User: A methionine sits on a helix beside a loop bearing two glutamates in a copper-binding protein from Kouleothrix. How does this nanobody meet that site?

Target: METEQLLVPEISCNHCVRAISDAVNALPGVQLVTVDLAGKTVRVAHDRRTDLAAIMGAINEAGYEEIAVLT

Starting nanobody: QVQLQESGGGLVQAGGSLRLSCAASGNIFRINFMGWYRQAPGKEREFVAGIFSSGLAAYADSVKGRFTISRDNAKNTVYLQMNSLKPEDTAVYYCAVIARTRDDPRKLSEYWGQGTQVTVSS

Backbone model:
């Protein structure tokens, strides 16, 4: 079990929150996705079936280009 | 792939200043983010500051007002100006980038430097 925390500054509304949540939850091995609209962060708990690159890819395909790793 | 060259670390007295540099080179299509992280002995690595290709900068609360990040896009280089340094800023500082390479420009990947020591004496 690993946890990623990502900064995604382009998050601006509840539609962004849903889009990112849906995209990341579609990946295999994702246990929990928390998107914080105010903080513009995405926290993902996942197992070995996915990794950071896949998570960033999912967020990017949902339309969010700017992604940074916080922890 | 992508190589990161860090420089600028060293020993400084409390209240002093240092400027870190990190130059990215290699098979780069686009750098989306460049940032600095630090790890003190016995602690987890933490985010310090970073800058996106848009120019947007982000800072950890512990360094706001003291550290300034900037980038030179022509040189693929990020700078961290560290002012008003405190002993608690002592750590190994790592540069990291999120970038796309020419081999697969549709894939974002994370690259890390080797780290540079910053020591702040009281």
């Amino acid at each position: 079990m690993e946890t990623e925390q990502l900064l995604v500054p382009e998050i601006s509304c509840n539609h962004c929150v849903r889009a990112i949540s849906d995209a990341v939850n579609a990946l295999p091995g994702v246990q929990l996705v928390t998107v914080d609209l105010a903080g513009k962060t995405v926290r993902v708990a996942h197992d070995r079936r996915t990794d950071l690159a896949a998570i960033m890819g999912a967020i990017n395909e949902a339309g969010y280009e700017e992604i940074a790793v916080l922890t | 792939q992508v190589q990161l060259q860090e420089s600028g670390g060293g020993l400084v007295q409390a209240g002093g200043s240092l400027r870190l540099s990190c130059a990215a080179s290699g098979n780069i299509f686009r750098i989306n983010f460049m940032g600095w992280y630090r790890q003190a002995p016995g602690k987890e690595r933490e985010f310090v500051a970073g800058i996106f290709s848009s120019g947007l900068a982000a800072y950890a609360d512990s360094v706001k007002g003291r550290f300034t990040i900037s980038r030179d896009n022509a040189k693929n280089t990020v700078y961290l100006q560290m002012n008003s340094l405190k002993p608690e800023d002592t750590a190994v500082y790592y540069c990291a980038v999120i970038a796309r390479t020419r081999d697969d420009p549709r894939k974002l990947s994370e690259y890390w430097g080797q780290g540079t020591q910053v020591t702040v004496s009281s």

Reply: All structures and binding changes here are predictions, not measurements. Numbering runs sequentially along each chain, without an antibody scheme.

The methionine is target Met56, which the binder's Ile98 touches along with target Ala68. Other CDR3 residues meet the helix at Leu52 and Asn60, while CDR2 covers target Leu7, Pro9 and Glu66 through Ala68. CDR1 and the framework follow that loop from Ala68 to Leu70.

User: What does mutating the binder's isoleucine 98 to methionine do?

Reply: Predicted affinity holds steady, so the starting design remains the current lead. Methionine keeps target Met56 and trades Ala68 for Val69, while binder Leu108 shifts from target Asn60 to Ile67. These exchanges may cancel out.

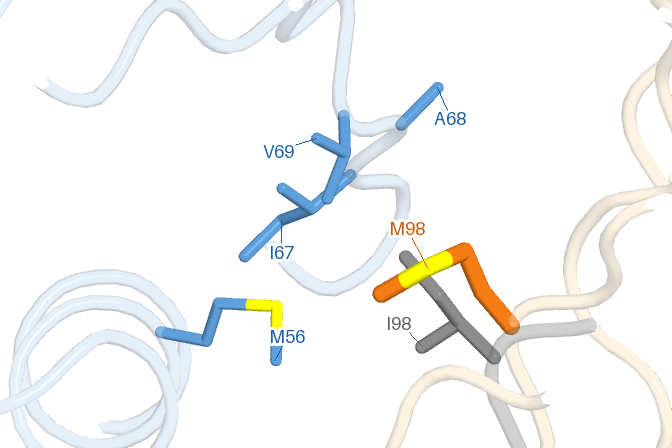
Isoleucine 98 (gray) to methionine (orange), with target Met56, Ile67, Ala68 and Val69 in blue. These views use one predicted model apiece and draw its polar contacts as dashes; some don't hold up in repeat predictions, and the text doesn't count them.

User: And serine 53 to glutamine, in CDR2?

Reply: The serine only grazes target Glu66. Computed binding is about the same, and the mutation is dropped. Glutamine's contact is equally faint.

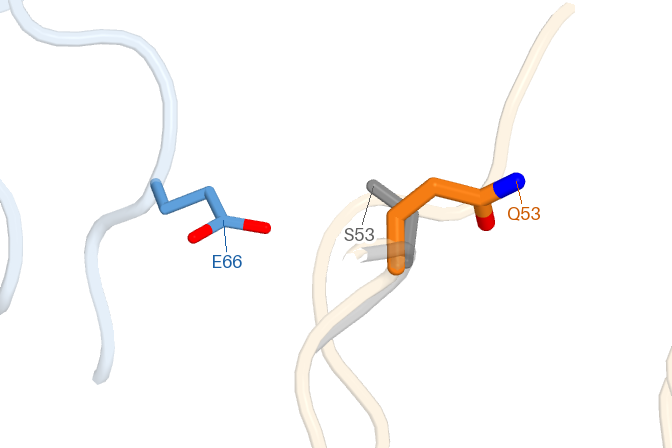
Serine 53 to glutamine, with target Glu66.

User: What about serine 53 to arginine together with serine 109 to leucine?

Reply: Ser53 skims target Glu66, and Ser109 in CDR3 has no stable contact. This candidate is predicted to bind more tightly and becomes the current lead. Arg53 still only skims Glu66, while Leu109 brushes target Ala53 and Met56. Charge attraction or added nonpolar surface could help, but neither mutation can be credited alone.

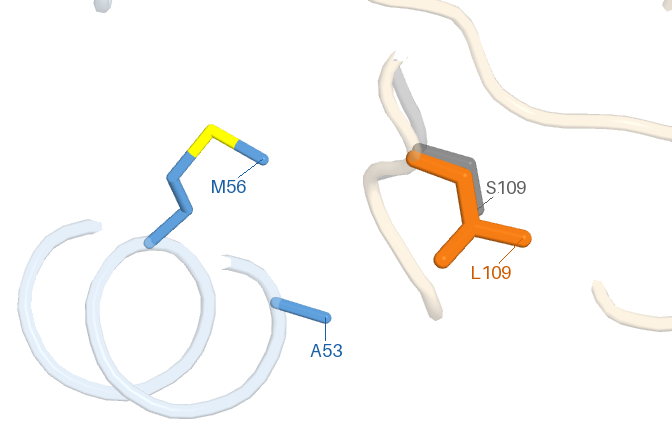
Serine 109 to leucine, with target Ala53 and Met56.

User: How does isoleucine 98 to valine fare?

Reply: Ile98 spans target Met56 and Ala68. Predicted affinity falls, so isoleucine stays. Valine keeps only Met56, probably because it is a carbon too small to reach both.

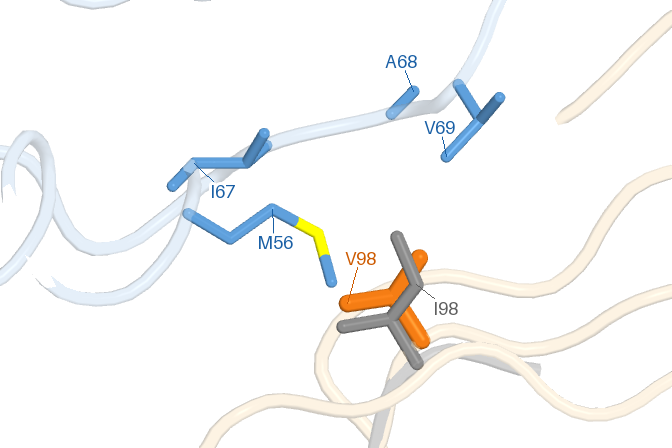
Isoleucine 98 to valine, with target Met56 and Ala68.

User: And phenylalanine 52 to methionine with arginine 100 to lysine?

Reply: Phe52 in CDR2 lies against target Leu7, Pro9, Glu66, Ile67 and Ala68, and Arg100 in CDR3 hydrogen-bonds to target Asn60. Computed binding goes down sharply, and the pair is discarded. Both replacements keep the same partners, so the contacts do not explain the loss. The rigid ring or arginine's broad tip may fit better.

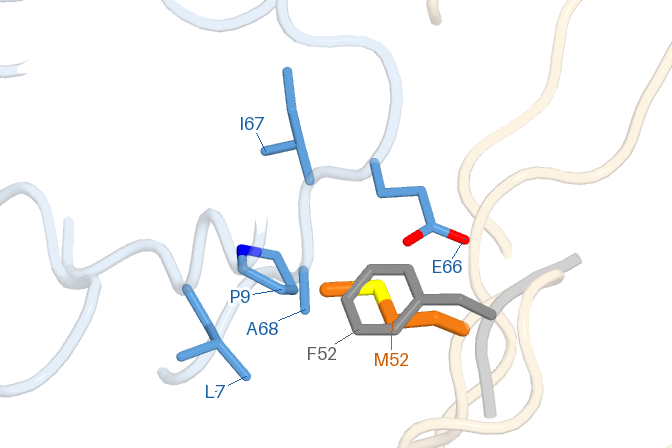
Phenylalanine 52 to methionine, with target Leu7, Pro9 and Glu66 through Ala68.

User: What happens with arginine 30 to asparagine plus leucine 108 to valine?

Reply: Arg30 in CDR1 forms a salt bridge with target Glu65, and Leu108 in CDR3 rests on target Asn60. The modelled interaction gets much weaker, so neither mutation is kept. The candidate cannot be placed reliably on the target, leaving its contacts unknown and either mutation a possible cause.

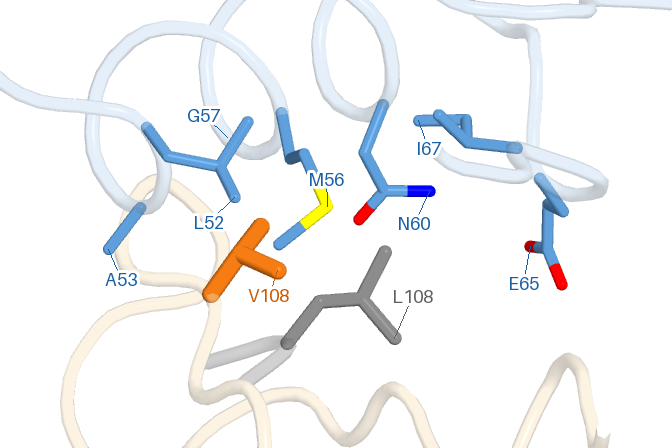
Leucine 108 to valine, overlaid on the earlier design's pose, with target Met56, Asn60 and Glu65.

User: What about glutamate 110 to leucine?

Reply: In the current lead, this CDR3 glutamate lightly touches target Leu52, Met56 and Val69. Predicted affinity rises, and the mutation is carried forward. Leu110 settles against Leu52, and this oily patch probably suits a hydrocarbon better than a charged group that prefers water.

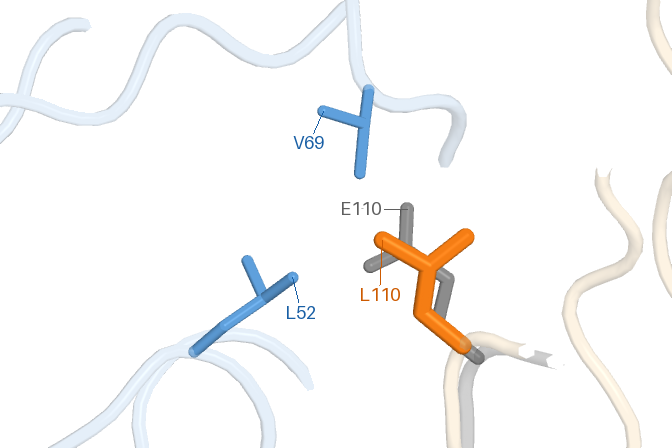
Glutamate 110 to leucine, with target Leu52 and Val69.

User: And isoleucine 98 to leucine?

Reply: Ile98 still contacts target Met56 and Ala68. The candidate is predicted to bind more weakly and is set aside. Leucine trades Ala68 for Val69, but methionine does that without penalty in the starting design, so the trade alone is no explanation. Side-chain shape may matter.

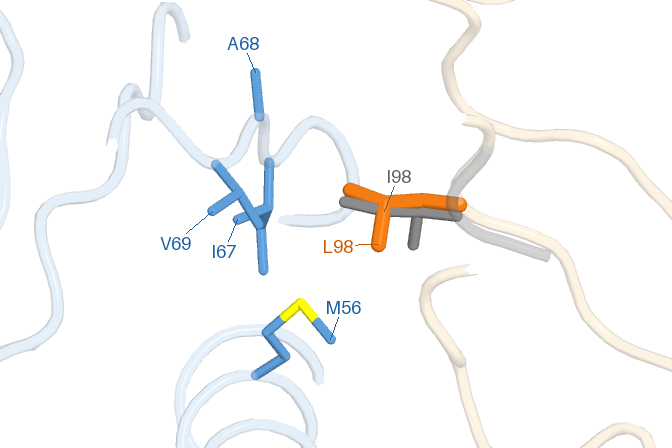
Isoleucine 98 to leucine, with target Met56, Ala68 and Val69.

User: What does alanine 58 to arginine do?

Reply: This CDR2 alanine just reaches target Leu7. Computed binding hardly moves, so alanine stays. Arginine lies more fully against Leu7, showing that added contact need not bring a predicted gain.

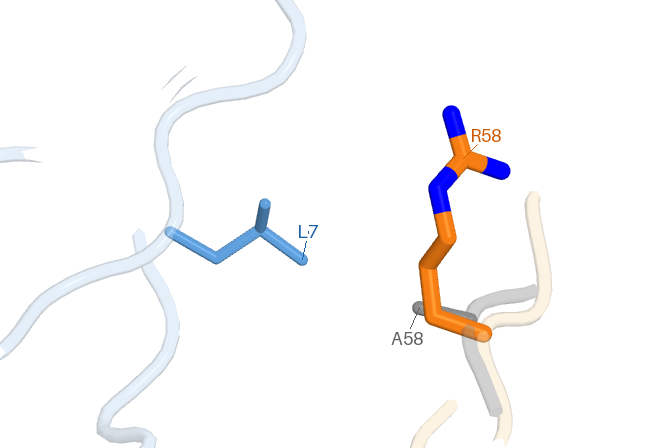
Alanine 58 to arginine, with target Leu7.

User: How about leucine 110 to tyrosine?

Reply: Leu110 sits against target Leu52. Predicted affinity falls steeply, and leucine is retained. Tyrosine contacts target Val69 instead, suggesting that its ring is too bulky for the spot leucine fills.

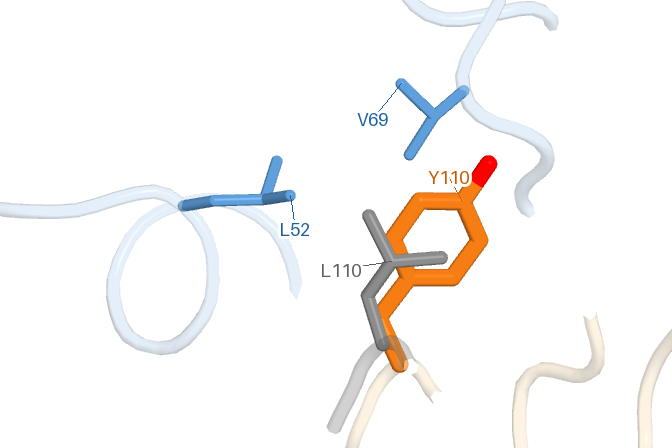
Leucine 110 to tyrosine, with target Leu52 and Val69.

User: And asparagine 32 to histidine, in CDR1?

Reply: Asn32 hydrogen-bonds to target Glu65. The modelled interaction is about as strong as before, and the current lead stands. Histidine only grazes Glu65, and binder Ile98 loses target Ala68, so neither contact seems indispensable here.

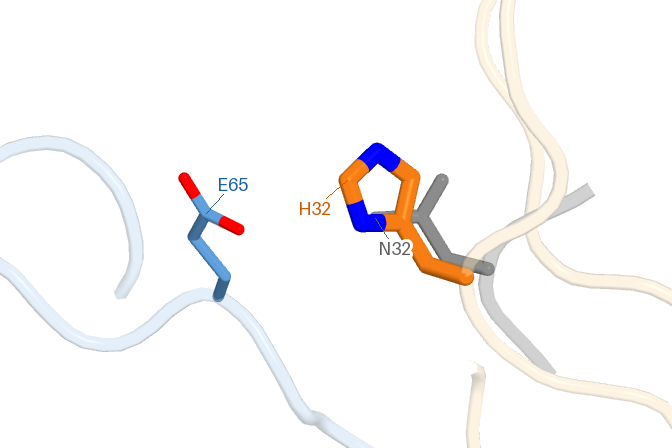
Asparagine 32 to histidine, with target Glu65.

User: What about lysine 107 to histidine?

Reply: Lys107 in CDR3 brushes target Ala53. Predicted affinity is essentially unchanged, so lysine stays. Histidine makes no lasting contact, but there is probably little to lose.

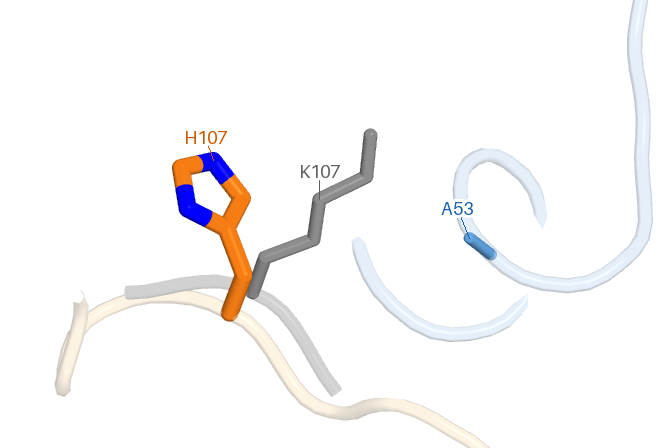
Lysine 107 to histidine, with target Ala53.

User: What if asparagine 32 to histidine and isoleucine 98 to leucine are combined?

Reply: Asn32 bonds to target Glu65, while Ile98 meets target Met56 and Ala68. Computed binding goes down, and the pair is dropped. His32 and binder Leu108 now lean on Glu65, Leu98 touches target Met56 and Ile67, and binder Leu110 loses target Leu52. The single mutations point to Leu98 as the likelier cause.

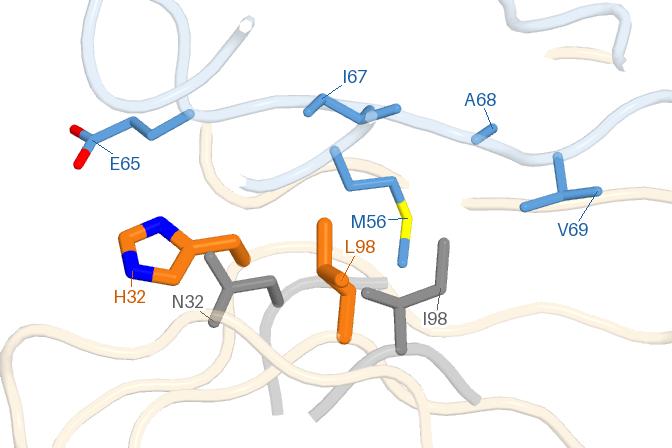
Isoleucine 98 to leucine and asparagine 32 to histidine, with target Met56, Glu65, Ile67 and Ala68.

User: And lysine 107 to arginine?

Reply: The lysine makes only glancing contact with target Ala53. This candidate is predicted to bind about as tightly as the current lead and is not adopted. Arginine touches Ala53 just as lightly, consistent with a peripheral position.

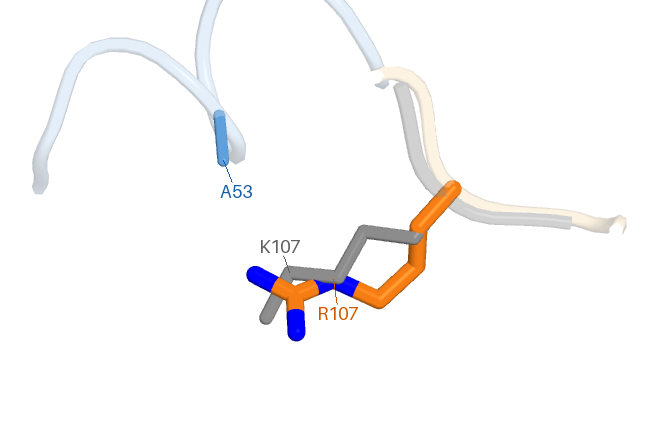
Lysine 107 to arginine, with target Ala53.

User: What does the binder's leucine 56 to arginine do?

Reply: This CDR2 leucine rests on target Pro9. The modelled interaction gets stronger, making this candidate the current lead. Arg56 keeps Pro9 and adds a salt bridge to target Glu66, though binder Phe52 loses target Leu7. Arginine's hydrocarbon stem probably stands in for leucine while its charged tip reaches the acid.

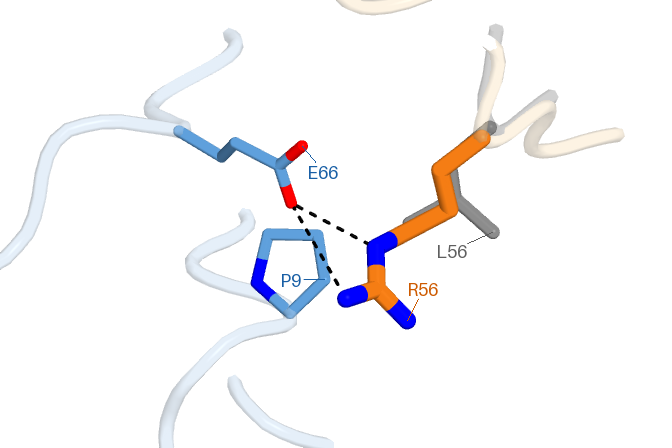
Leucine 56 to arginine, with target Pro9 and Glu66.

User: How does arginine 30 to asparagine fare alone?

Reply: In the current lead, Arg30 has no persistent target contact. Computed binding stays level, so arginine remains. Asparagine finds no partner either. This casts suspicion on Val108 in the earlier pair, though only tentatively, since Arg30 has a salt bridge to lose in that background.

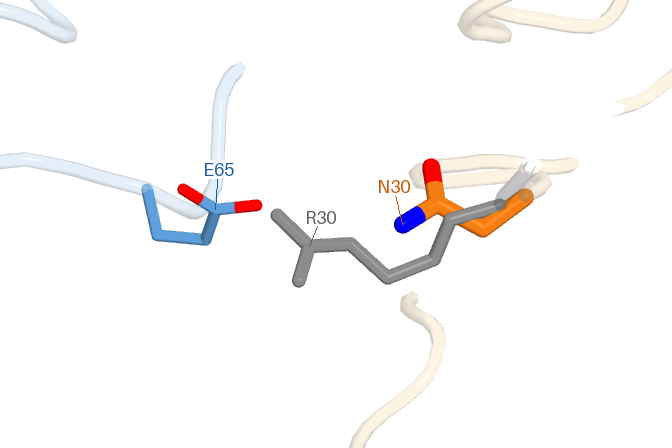
Arginine 30 to asparagine, with target Glu65.

User: Which design is best overall?

Reply: It combines serine 53 to arginine, leucine 56 to arginine, serine 109 to leucine and glutamate 110 to leucine. It is predicted to bind far more tightly than the start, with a confidently modelled interface.

Final nanobody: QVQLQESGGGLVQAGGSLRLSCAASGNIFRINFMGWYRQAPGKEREFVAGIFRSGRAAYADSVKGRFTISRDNAKNTVYLQMNSLKPEDTAVYYCAVIARTRDDPRKLLLYWGQGTQVTVSS

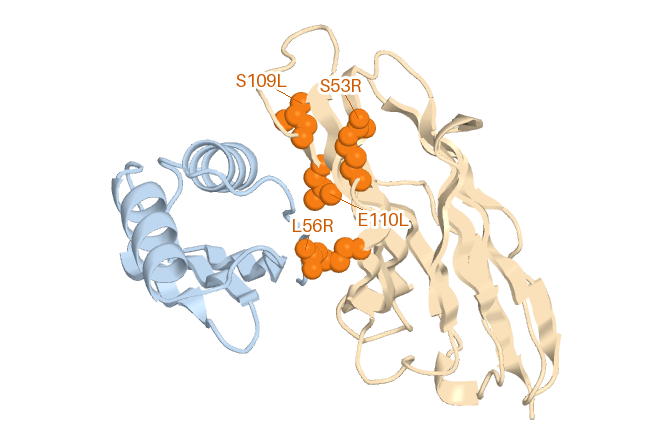
The final complex, with the target pale blue, the binder pale orange and the mutated side chains as orange spheres.

User: What does this target want from a binder?

Reply: The predictions favor closely fitted nonpolar side chains, flanked by polar partners. In CDR3, that means isoleucine at 98 against target Met56 and Ala68, and leucine at 110 against target Leu52. In CDR2, they favor arginine at 56, which covers target Pro9 and pairs with Glu66. Arg53 and Leu109 are supported only as a pair.

The binder's aromatic Phe52, hydrogen-bonding Arg100 and nonpolar Leu108 look worth keeping, though that evidence also comes from double mutations. Binder Phe33, Tyr37, Phe47 and Ser54 meet target Ala68, Val69, Leu70 and Glu66 respectively, but remain untested.

The predictions argue against valine or leucine at binder position 98, and against glutamate or tyrosine at 110. The single substitutions at 30, 32, 58 and 107 offer no computed gain.